Q: The target is muconolactone Delta-isomerase from Actinomycetes: MLFIARMTVEFSESLSPEEIREYQQREKAYSAALQEKGIMKAIWRVAGQYSNYSIYNVRDHDHLHEIMTGFPMFQYMDIKIEPLSRHPNALHYYFQE

The starting antibody Fv, numbered sequentially along each chain: VH: EVQLVESGGGLVQPKGSLKLSCATSGFVFSTSIMHWVRQAPGKDLEWVARIERRSNNYATYYAASVKDRITISRDDSQSMLYLEMNSLRSEDTAMYYCVRVSYNEEGTPEYFWGQGTTLTVSS VL: EIQMTQTTSSLSASLGDRVTISCRASQDIDKRLNWYQQQPDGAVKLLIYYASYLQSGVPSRFSGSGSGTDYSLTITNLEQEDIATYFCQQYVSDVYTFGGGTKLEIK

The two are predicted to dock like this:
Amino acid sequence: MLFIARMTVEFSESLSPEEIREYQQREKAYSAALQEKGIMKAIWRVAGQYSNYSIYNVRDHDHLHEIMTGFPMFQYMDIKIEPLSRHPNALHYYFQE
Amino acid sequence: EVQLVESGGGLVQPKGSLKLSCATSGFVFSTSIMHWVRQAPGKDLEWVARIERRSNNYATYYAASVKDRITISRDDSQSMLYLEMNSLRSEDTAMYYCVRVSYNEEGTPEYFWGQGTTLTVSS
Amino acid sequence: EIQMTQTTSSLSASLGDRVTISCRASQDIDKRLNWYQQQPDGAVKLLIYYASYLQSGVPSRFSGSGSGTDYSLTITNLEQEDIATYFCQQYVSDVYTFGGGTKLEIK
């Protein structure tokens, strides 16, 4: 099942610079693992914002929830999610079985 | 290209009321932490109030000197910050600044200050 | 509320000098302290955050240090543009407070 998420990061003022850096390191590692597993299919920076668009291929909605809540920065993120399906004008199908 | 423009200041009588506004543009307002800071003529900076962003349920905090007389609020759809002030006193005479706090993609805080609007409470 | 004290209200120094501005908190603030520069025209900018981290675009001749209740801002090799008032500000509690400011003048 394919989803697009828009994620915006908003840190608390109470976080130290070291705590922010630790979250960023853990987030980078988590994101890299999702890409290696083929779960996160794309990630793009929204230019000029601490935001991304990222595309996820998950088994079901429970798997999507597990992936989303597993982000180290989850408590500091605003996440908007939309389901995607194949477009009839696509030149290539997104996934092979 | 980030702009914070305060307005609504002026001359008011003691015990009067006033609502200050801060019109914002050039950034994502809904993700910003917003503050009001004031400075009486020839005096120190004084923090007045803070309002958290949407993801923190717009939690509000106030300085003791203004507690119960002041309400900070925001309208994310209009990109507006407000400060409603009641029971005004002569010590409320000051330049009022709108202040934006957000974090860039490197995790560094960014602070932007407006040019201010003046509130004068007649003696 | 946490009180922030800058015991020196004004300071006079020469170009090229080193100065240190002190800030004391009424209780432990665990490095949740910012330093601001206010220009004579009223413009304010952040210099130092979390007691010792230099904000982007601020010259390296500015530095911050301290822990617990005692903090300082050091400016080396003073330049003409350093004529300003310097404020510390704590953010450990939900209610933020500023120090009284230190006005720096170059003779």

A: All structures and outcomes here come from computational prediction, and none is measured.

Q: What does the first round, VH T31R/E106D with VL D30K, do?

A: Predicted binding is sharply reduced, and the starting design remains the baseline. Before the edits, VH T31 in CDR-H1 rests against target T8, VH E106 in CDR-H3 grazes target Q24, and VL D30 has no consistent partner. Afterward the complex cannot be modelled reliably, so contacts cannot explain the loss.

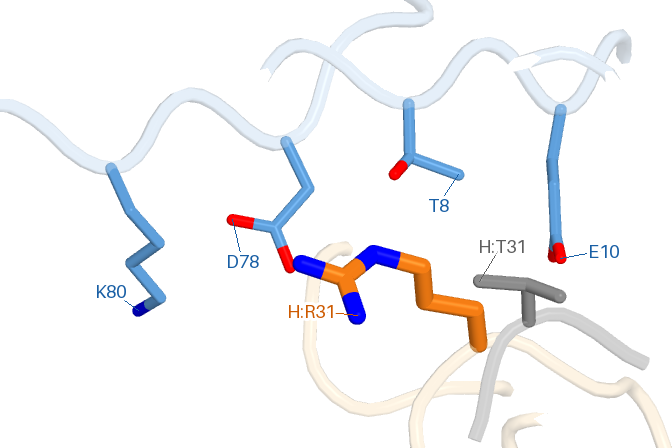
VH T31R near target T8, E10, D78 and K80, with the old side chain gray, the new one orange and target residues blue. Here and below, any dashes link polar atoms that lie close in one sampled model; some don't hold up in repeat predictions, and the text doesn't count them.

Q: What about VH T31N/V101F?

A: Predicted affinity rises, making this the baseline. VH N31 lies against target E10 instead of T8. In CDR-H3, VH F101 keeps the valine's contact with target E13, and its larger ring may enclose that side chain better. VH Y111 gains a hydrogen bond to target E13, while VH E105 gains a backbone hydrogen bond to target R45 and contact with Q49. Neither edit can be credited alone.

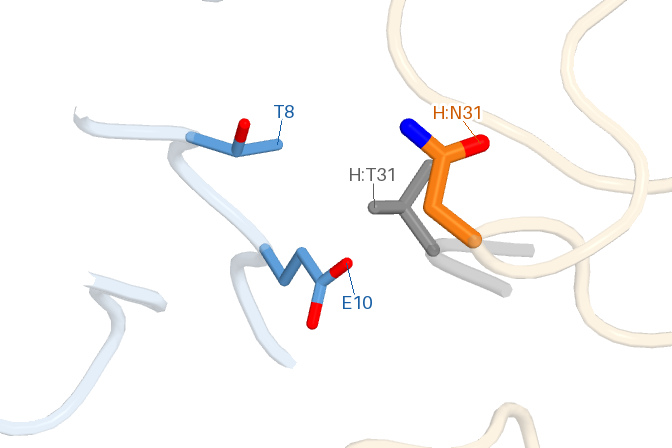
VH T31N beside target T8 and E10.

Q: And VH Y103W with VL Y96S?

A: The design ranks lower. VH W103 keeps the tyrosine's contacts with target F11 and I20 and adds E10, but its hydrogen bond moves from the target's S12 backbone to F11. In CDR-L3, VL Y96 covers and hydrogen-bonds to target E13, whereas serine appears too short to do either. The salt bridge from VL R32 to target E19 also goes.

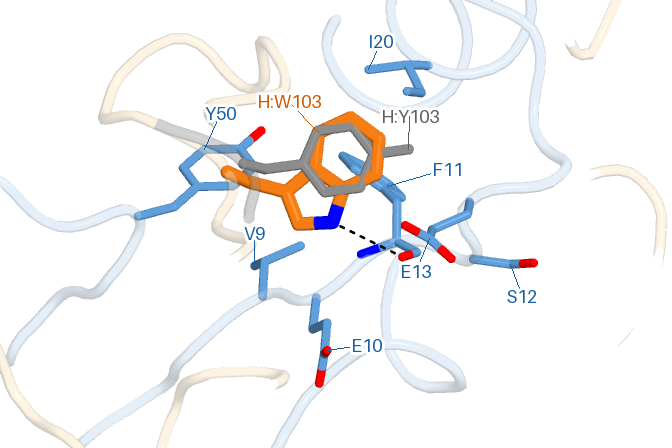
VH Y103W with target V9 through E13, I20 and Y50.

Q: How does VL Y49F/Y50T fare?

A: Predicted affinity falls steeply. In the baseline, the framework residue VL Y49 leans on target P17, and VL Y50 in CDR-L2 covers target S16 and P17. Aromatic rings make good partners for proline, so losing one could matter, but the edited complex is too uncertain to confirm that.

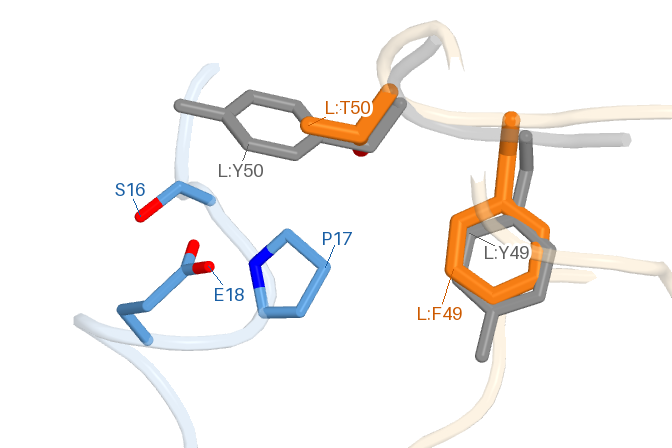
VL Y49F/Y50T beside target S16, P17 and E18.

Q: What happens with VH N31P/N104G and VL Y91G?

A: Predicted binding is reduced. VH P31 still meets target E10, and VH G104, like the asparagine, only skims the target. Glycine at VL 91 removes light contact with target E13 and S14. VL Y96 also stops pressing against target E13, and the acidic VH E52 ends up near that glutamate, suggesting a less favorable pocket.

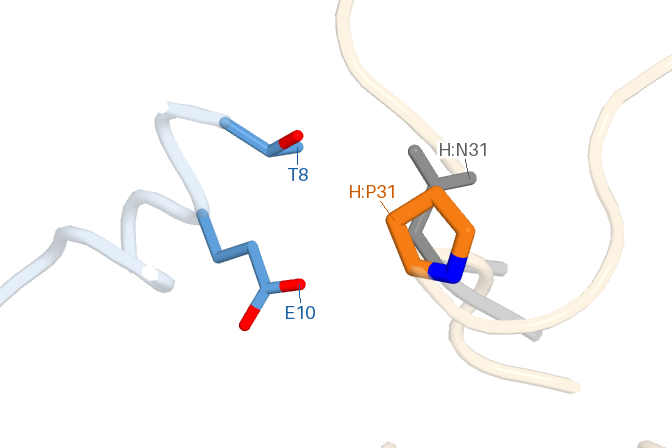
VH N31P near target T8 and E10.

Q: And VH R53N/E105Y/E106L?

A: Predicted binding is unchanged, so the baseline stays. In CDR-H2, VH N53 loses the arginine's salt bridge to target E10 but keeps its hydrogen bonds to the E10 and F11 backbone. VH Y105 trades the glutamate's hydrogen bonds to target R45 and G48 for packing against R45 and Y50, and VH L106 loses a backbone hydrogen bond to target Q24. New contacts from VH N31 to target T8 and V9 may help offset these losses.

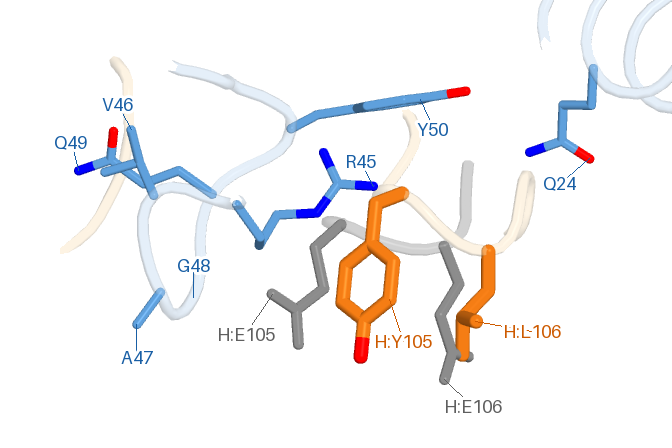
VH E105Y/E106L with target Q24 and R45 through Y50.

Q: What does VH V28T/F101L do?

A: It ranks lower. In CDR-H1, the more polar VH T28 weakens the valine's contact with target Q49. VH L101 still touches target E13, though perhaps less snugly than the ring, and VH E105 loses its backbone hydrogen bond to target R45.

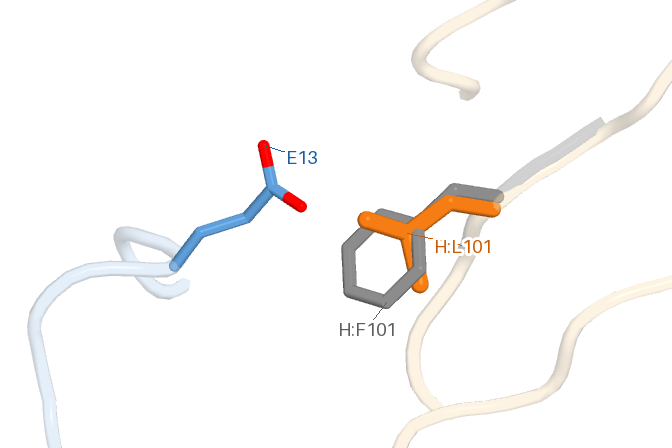
VH F101L beside target E13.

Q: What about VH E105F/E106P with VL Y96G?

A: Predicted affinity falls a long way. The original residues hydrogen-bond to the target: VH E105 to R45 and G48, VH E106 to Q24, and VL Y96 to E13. Proline restricts the backbone and glycine removes the tyrosine's side chain entirely, but no dependable structure emerges to show which matters.

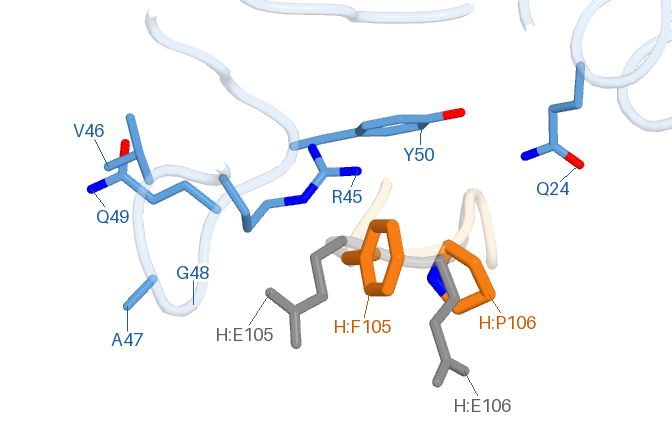
VH E105F/E106P near target Q24 and R45 through Y50.

Q: How does VH G107F with VL R32A turn out?

A: Predicted binding is reduced. VH F107 lies against target F11, I20, Q24 and Y50, a patch the glycine hardly reaches. Yet VH E105 and E106 lose their backbone hydrogen bonds to target R45 and Q24, so the ring may displace its own loop. In CDR-L1, VL A32 gives up the arginine's hydrogen bond to the target's S14 backbone and its salt bridge to E19.

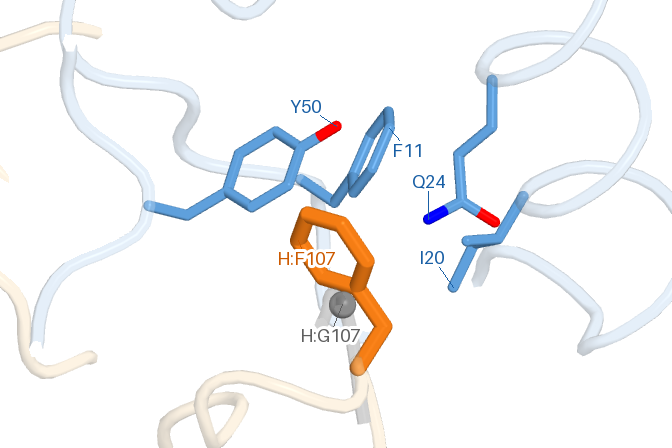
VH G107F among target F11, I20, Q24 and Y50.

Q: And VH N31Y/H35F/Y111F?

A: This ranks far lower. VH Y31 shifts contact from target E10 to T8, adding a hydrogen bond there. Neither phenylalanine keeps contact with target E13, which VH H35 brushes and VH Y111 hydrogen-bonds to in the baseline. VH R50 gains a salt bridge to that glutamate, but VH E52 is now close too. Removing polar partners from around a charged group is a plausible cost.

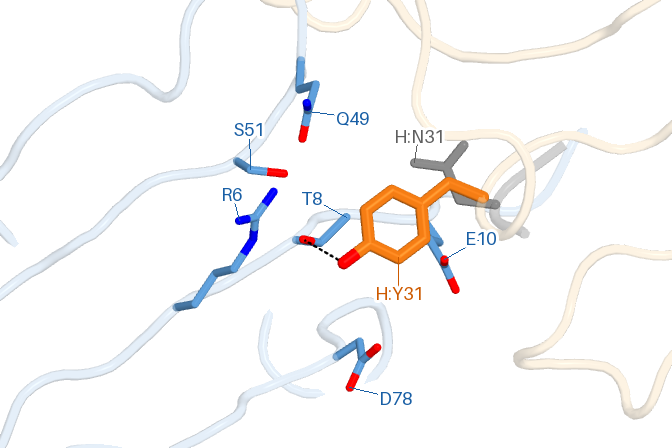
VH N31Y with target R6, T8, E10, Q49, S51 and D78.

Q: What comes of VH R53Y/T108I?

A: Predicted binding is improved, and both edits enter the baseline. VH Y53 stays against target E10 and keeps the hydrogen bond to the F11 backbone, while giving up the salt bridge and the bond to the E10 backbone. VH H35 now hydrogen-bonds to target E13, and VH Y103 settles against target S12, suggesting that this target loop sits better. VH 108 has no lasting target contact before or after, so its contribution is unclear.

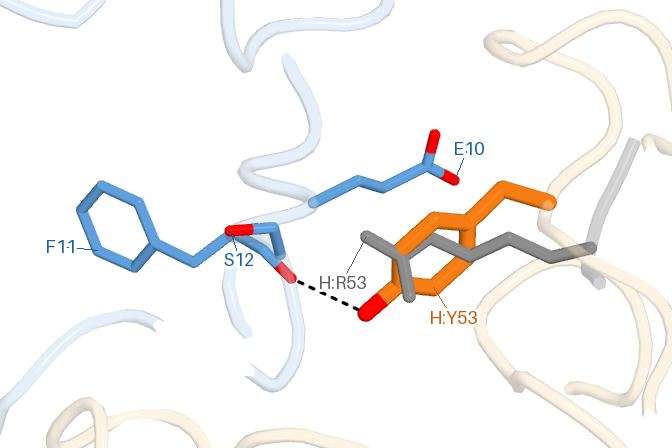
VH R53Y beside target E10, F11 and S12.

Q: What about VH N31T/Y53R/F101V?

A: Predicted affinity falls sharply. These edits restore the starting residues, leaving only VH I108, which therefore seems insufficient alone. VH T31 meets target T8 and D78, VH R53 bonds to the target's E10 backbone instead of F11, and VH V101 still touches target E13. A salt bridge forms between VH E105 and target R45, but VH V28, S55 and Y103 lose contacts with target Q49, E10 and S12, respectively.

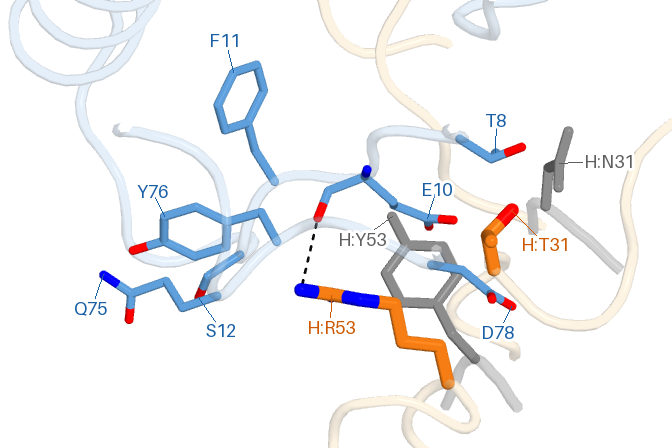
VH Y53R/N31T near target T8, E10, F11, S12, Q75, Y76 and D78.

Q: And VH E105W/G107F with VL R32I?

A: The design ranks much lower. VH W105 only grazes target R45 and Y50, losing the glutamate's hold on R45, G48 and Q49. VH F107 again covers the patch around target F11 and I20, and again VH E106 loses its bond to target Q24. VL I32 touches target S14, but its side chain cannot replace the arginine's polar bonds.

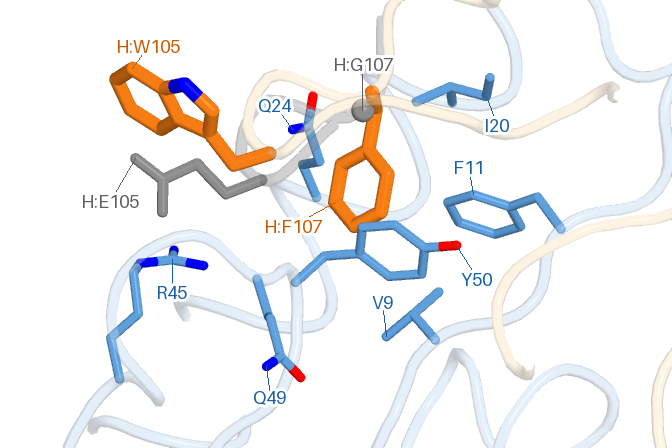
VH E105W/G107F with target V9, F11, I20, Q24, R45, Q49 and Y50.

Q: What does VL R32H/V92Y do?

A: Predicted binding is essentially unchanged, and the edits are not kept. VL H32 loses the salt bridge to target E19, but preserves the hydrogen bond to the S14 backbone and nestles against that serine. VL 92 stays clear of the target with either side chain. Since alanine and isoleucine lack that hydrogen bond, it may matter more than the charge.

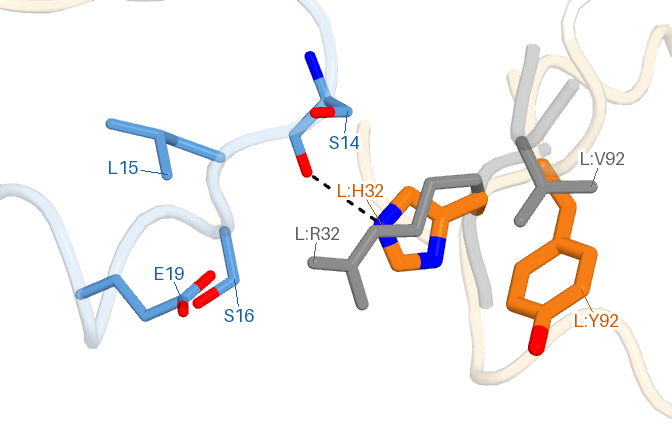
VL R32H/V92Y near target S14, L15, S16 and E19.

Q: How about VL Y50I/Y53D?

A: Predicted binding is greatly reduced. VL I50 still contacts target S16 and P17, though without a flat ring. VL D53 loses the tyrosine's hydrogen bond to target E18 and most of its contact with P17. Aspartate is probably also a poor neighbor for the acidic start of this helix.

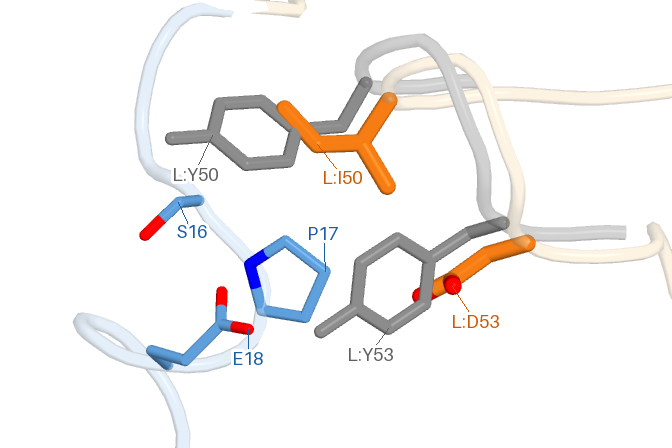
VL Y50I/Y53D beside target S16, P17 and E18.

Q: And VH N31R/Y53N?

A: Predicted affinity falls heavily. Where the asparagine touches lightly, VH R31 forms salt bridges with target E10 and D78 and a hydrogen bond to T8, but also approaches the positive target R6. VH N53 loses the bond to the target's F11 backbone and most contact with E10, and VH V28 leaves target Q49. Asparagine at VH 53 is tolerated in an earlier combination, while both designs with VH R31 fare badly, which casts suspicion on the arginine.

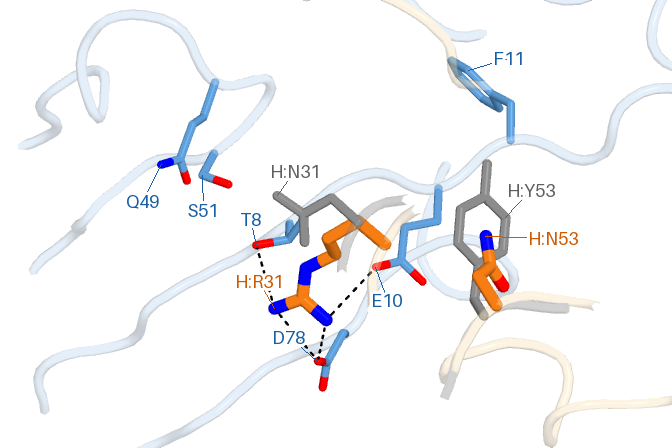
VH N31R/Y53N with target T8, E10, F11, Q49, S51 and D78.

Q: What happens with VH S55T/S102V and VL R32H?

A: It ranks higher and becomes the baseline. In CDR-H2, VH T55 keeps the serine's hydrogen bond to target E10 and adds contact with D78, plausibly through its extra methyl group. VH R54 is no longer close to the like-charged target K80. VH 102 makes no regular target contact either way, and VL H32 again holds target S14 without the E19 salt bridge. Histidine's earlier neutral showing points toward the VH edits, without separating them.

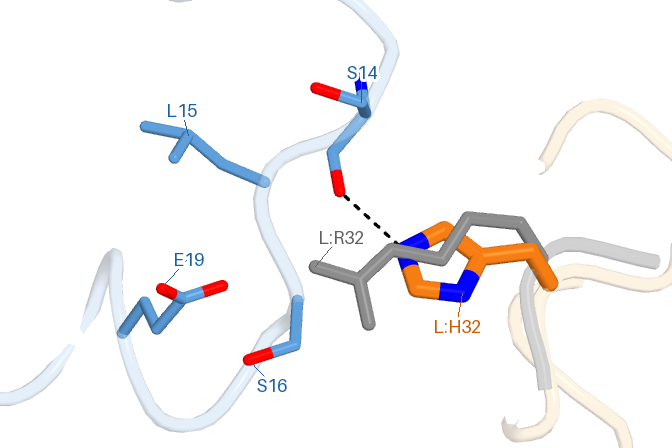
VL R32H beside target S14, L15, S16 and E19.

Q: And VH R50K with VL Y53W?

A: Predicted binding stays about the same, so the baseline stands. VH K50 forms a salt bridge with target E13, which the arginine only brushes. VL W53 keeps a ring against target P17 but loses the hydrogen bond to E18. The effects may cancel, or both may be small.

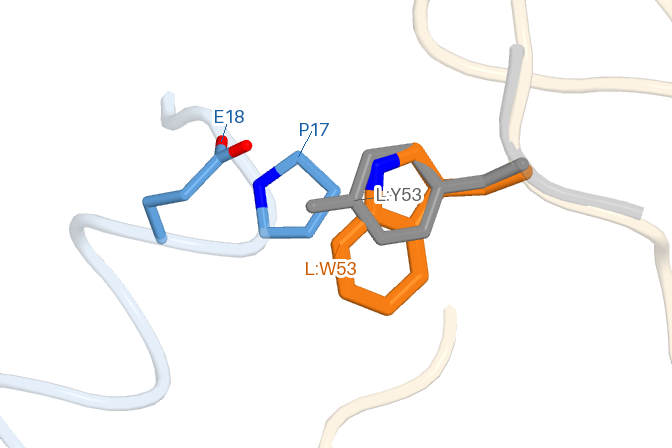
VL Y53W next to target P17 and E18.

Q: Which design is best overall?

A: The one carrying VH T31N/R53Y/S55T/V101F/S102V/T108I and VL R32H, which ranks far above the start and has a confidently modelled interface: VH: EVQLVESGGGLVQPKGSLKLSCATSGFVFSNSIMHWVRQAPGKDLEWVARIEYRTNNYATYYAASVKDRITISRDDSQSMLYLEMNSLRSEDTAMYYCVRFVYNEEGIPEYFWGQGTTLTVSS VL: EIQMTQTTSSLSASLGDRVTISCRASQDIDKHLNWYQQQPDGAVKLLIYYASYLQSGVPSRFSGSGSGTDYSLTITNLEQEDIATYFCQQYVSDVYTFGGGTKLEIK

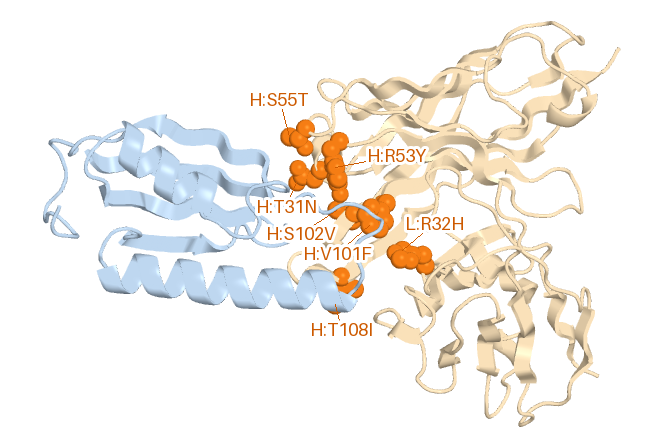
The whole final complex, with the target pale blue, the binder pale orange and side chains that differ from the start as orange spheres.

Q: What does this target want from a binder?

A: The predictions favor a close fit around the target's loop from E10 to S16. Target E13 is central, with hydrogen bonds from VH H35, VH Y111 and VL Y96, and rings from VH F101 and VL Y91 alongside. VH Y53, VH Y103 and VL H32 pair packing with hydrogen bonds to that loop's backbone. Target P17 suits the aromatic rings at VL 49, 50 and 53. VH R54 and T55 supply a positive charge and a small polar side chain near target D78 and E10, while VH E105 and E106 hold target R45 and Q24 through their backbones.

Because edits come in groups, individual preferences remain inferences. The predictions disfavor stripping rings or hydrogen-bond donors from around target E13 and P17, and placing arginine at VH 31 or phenylalanine at VH 107. Extra salt bridges or contacts do not reliably raise predicted affinity, especially when existing hydrogen bonds are lost.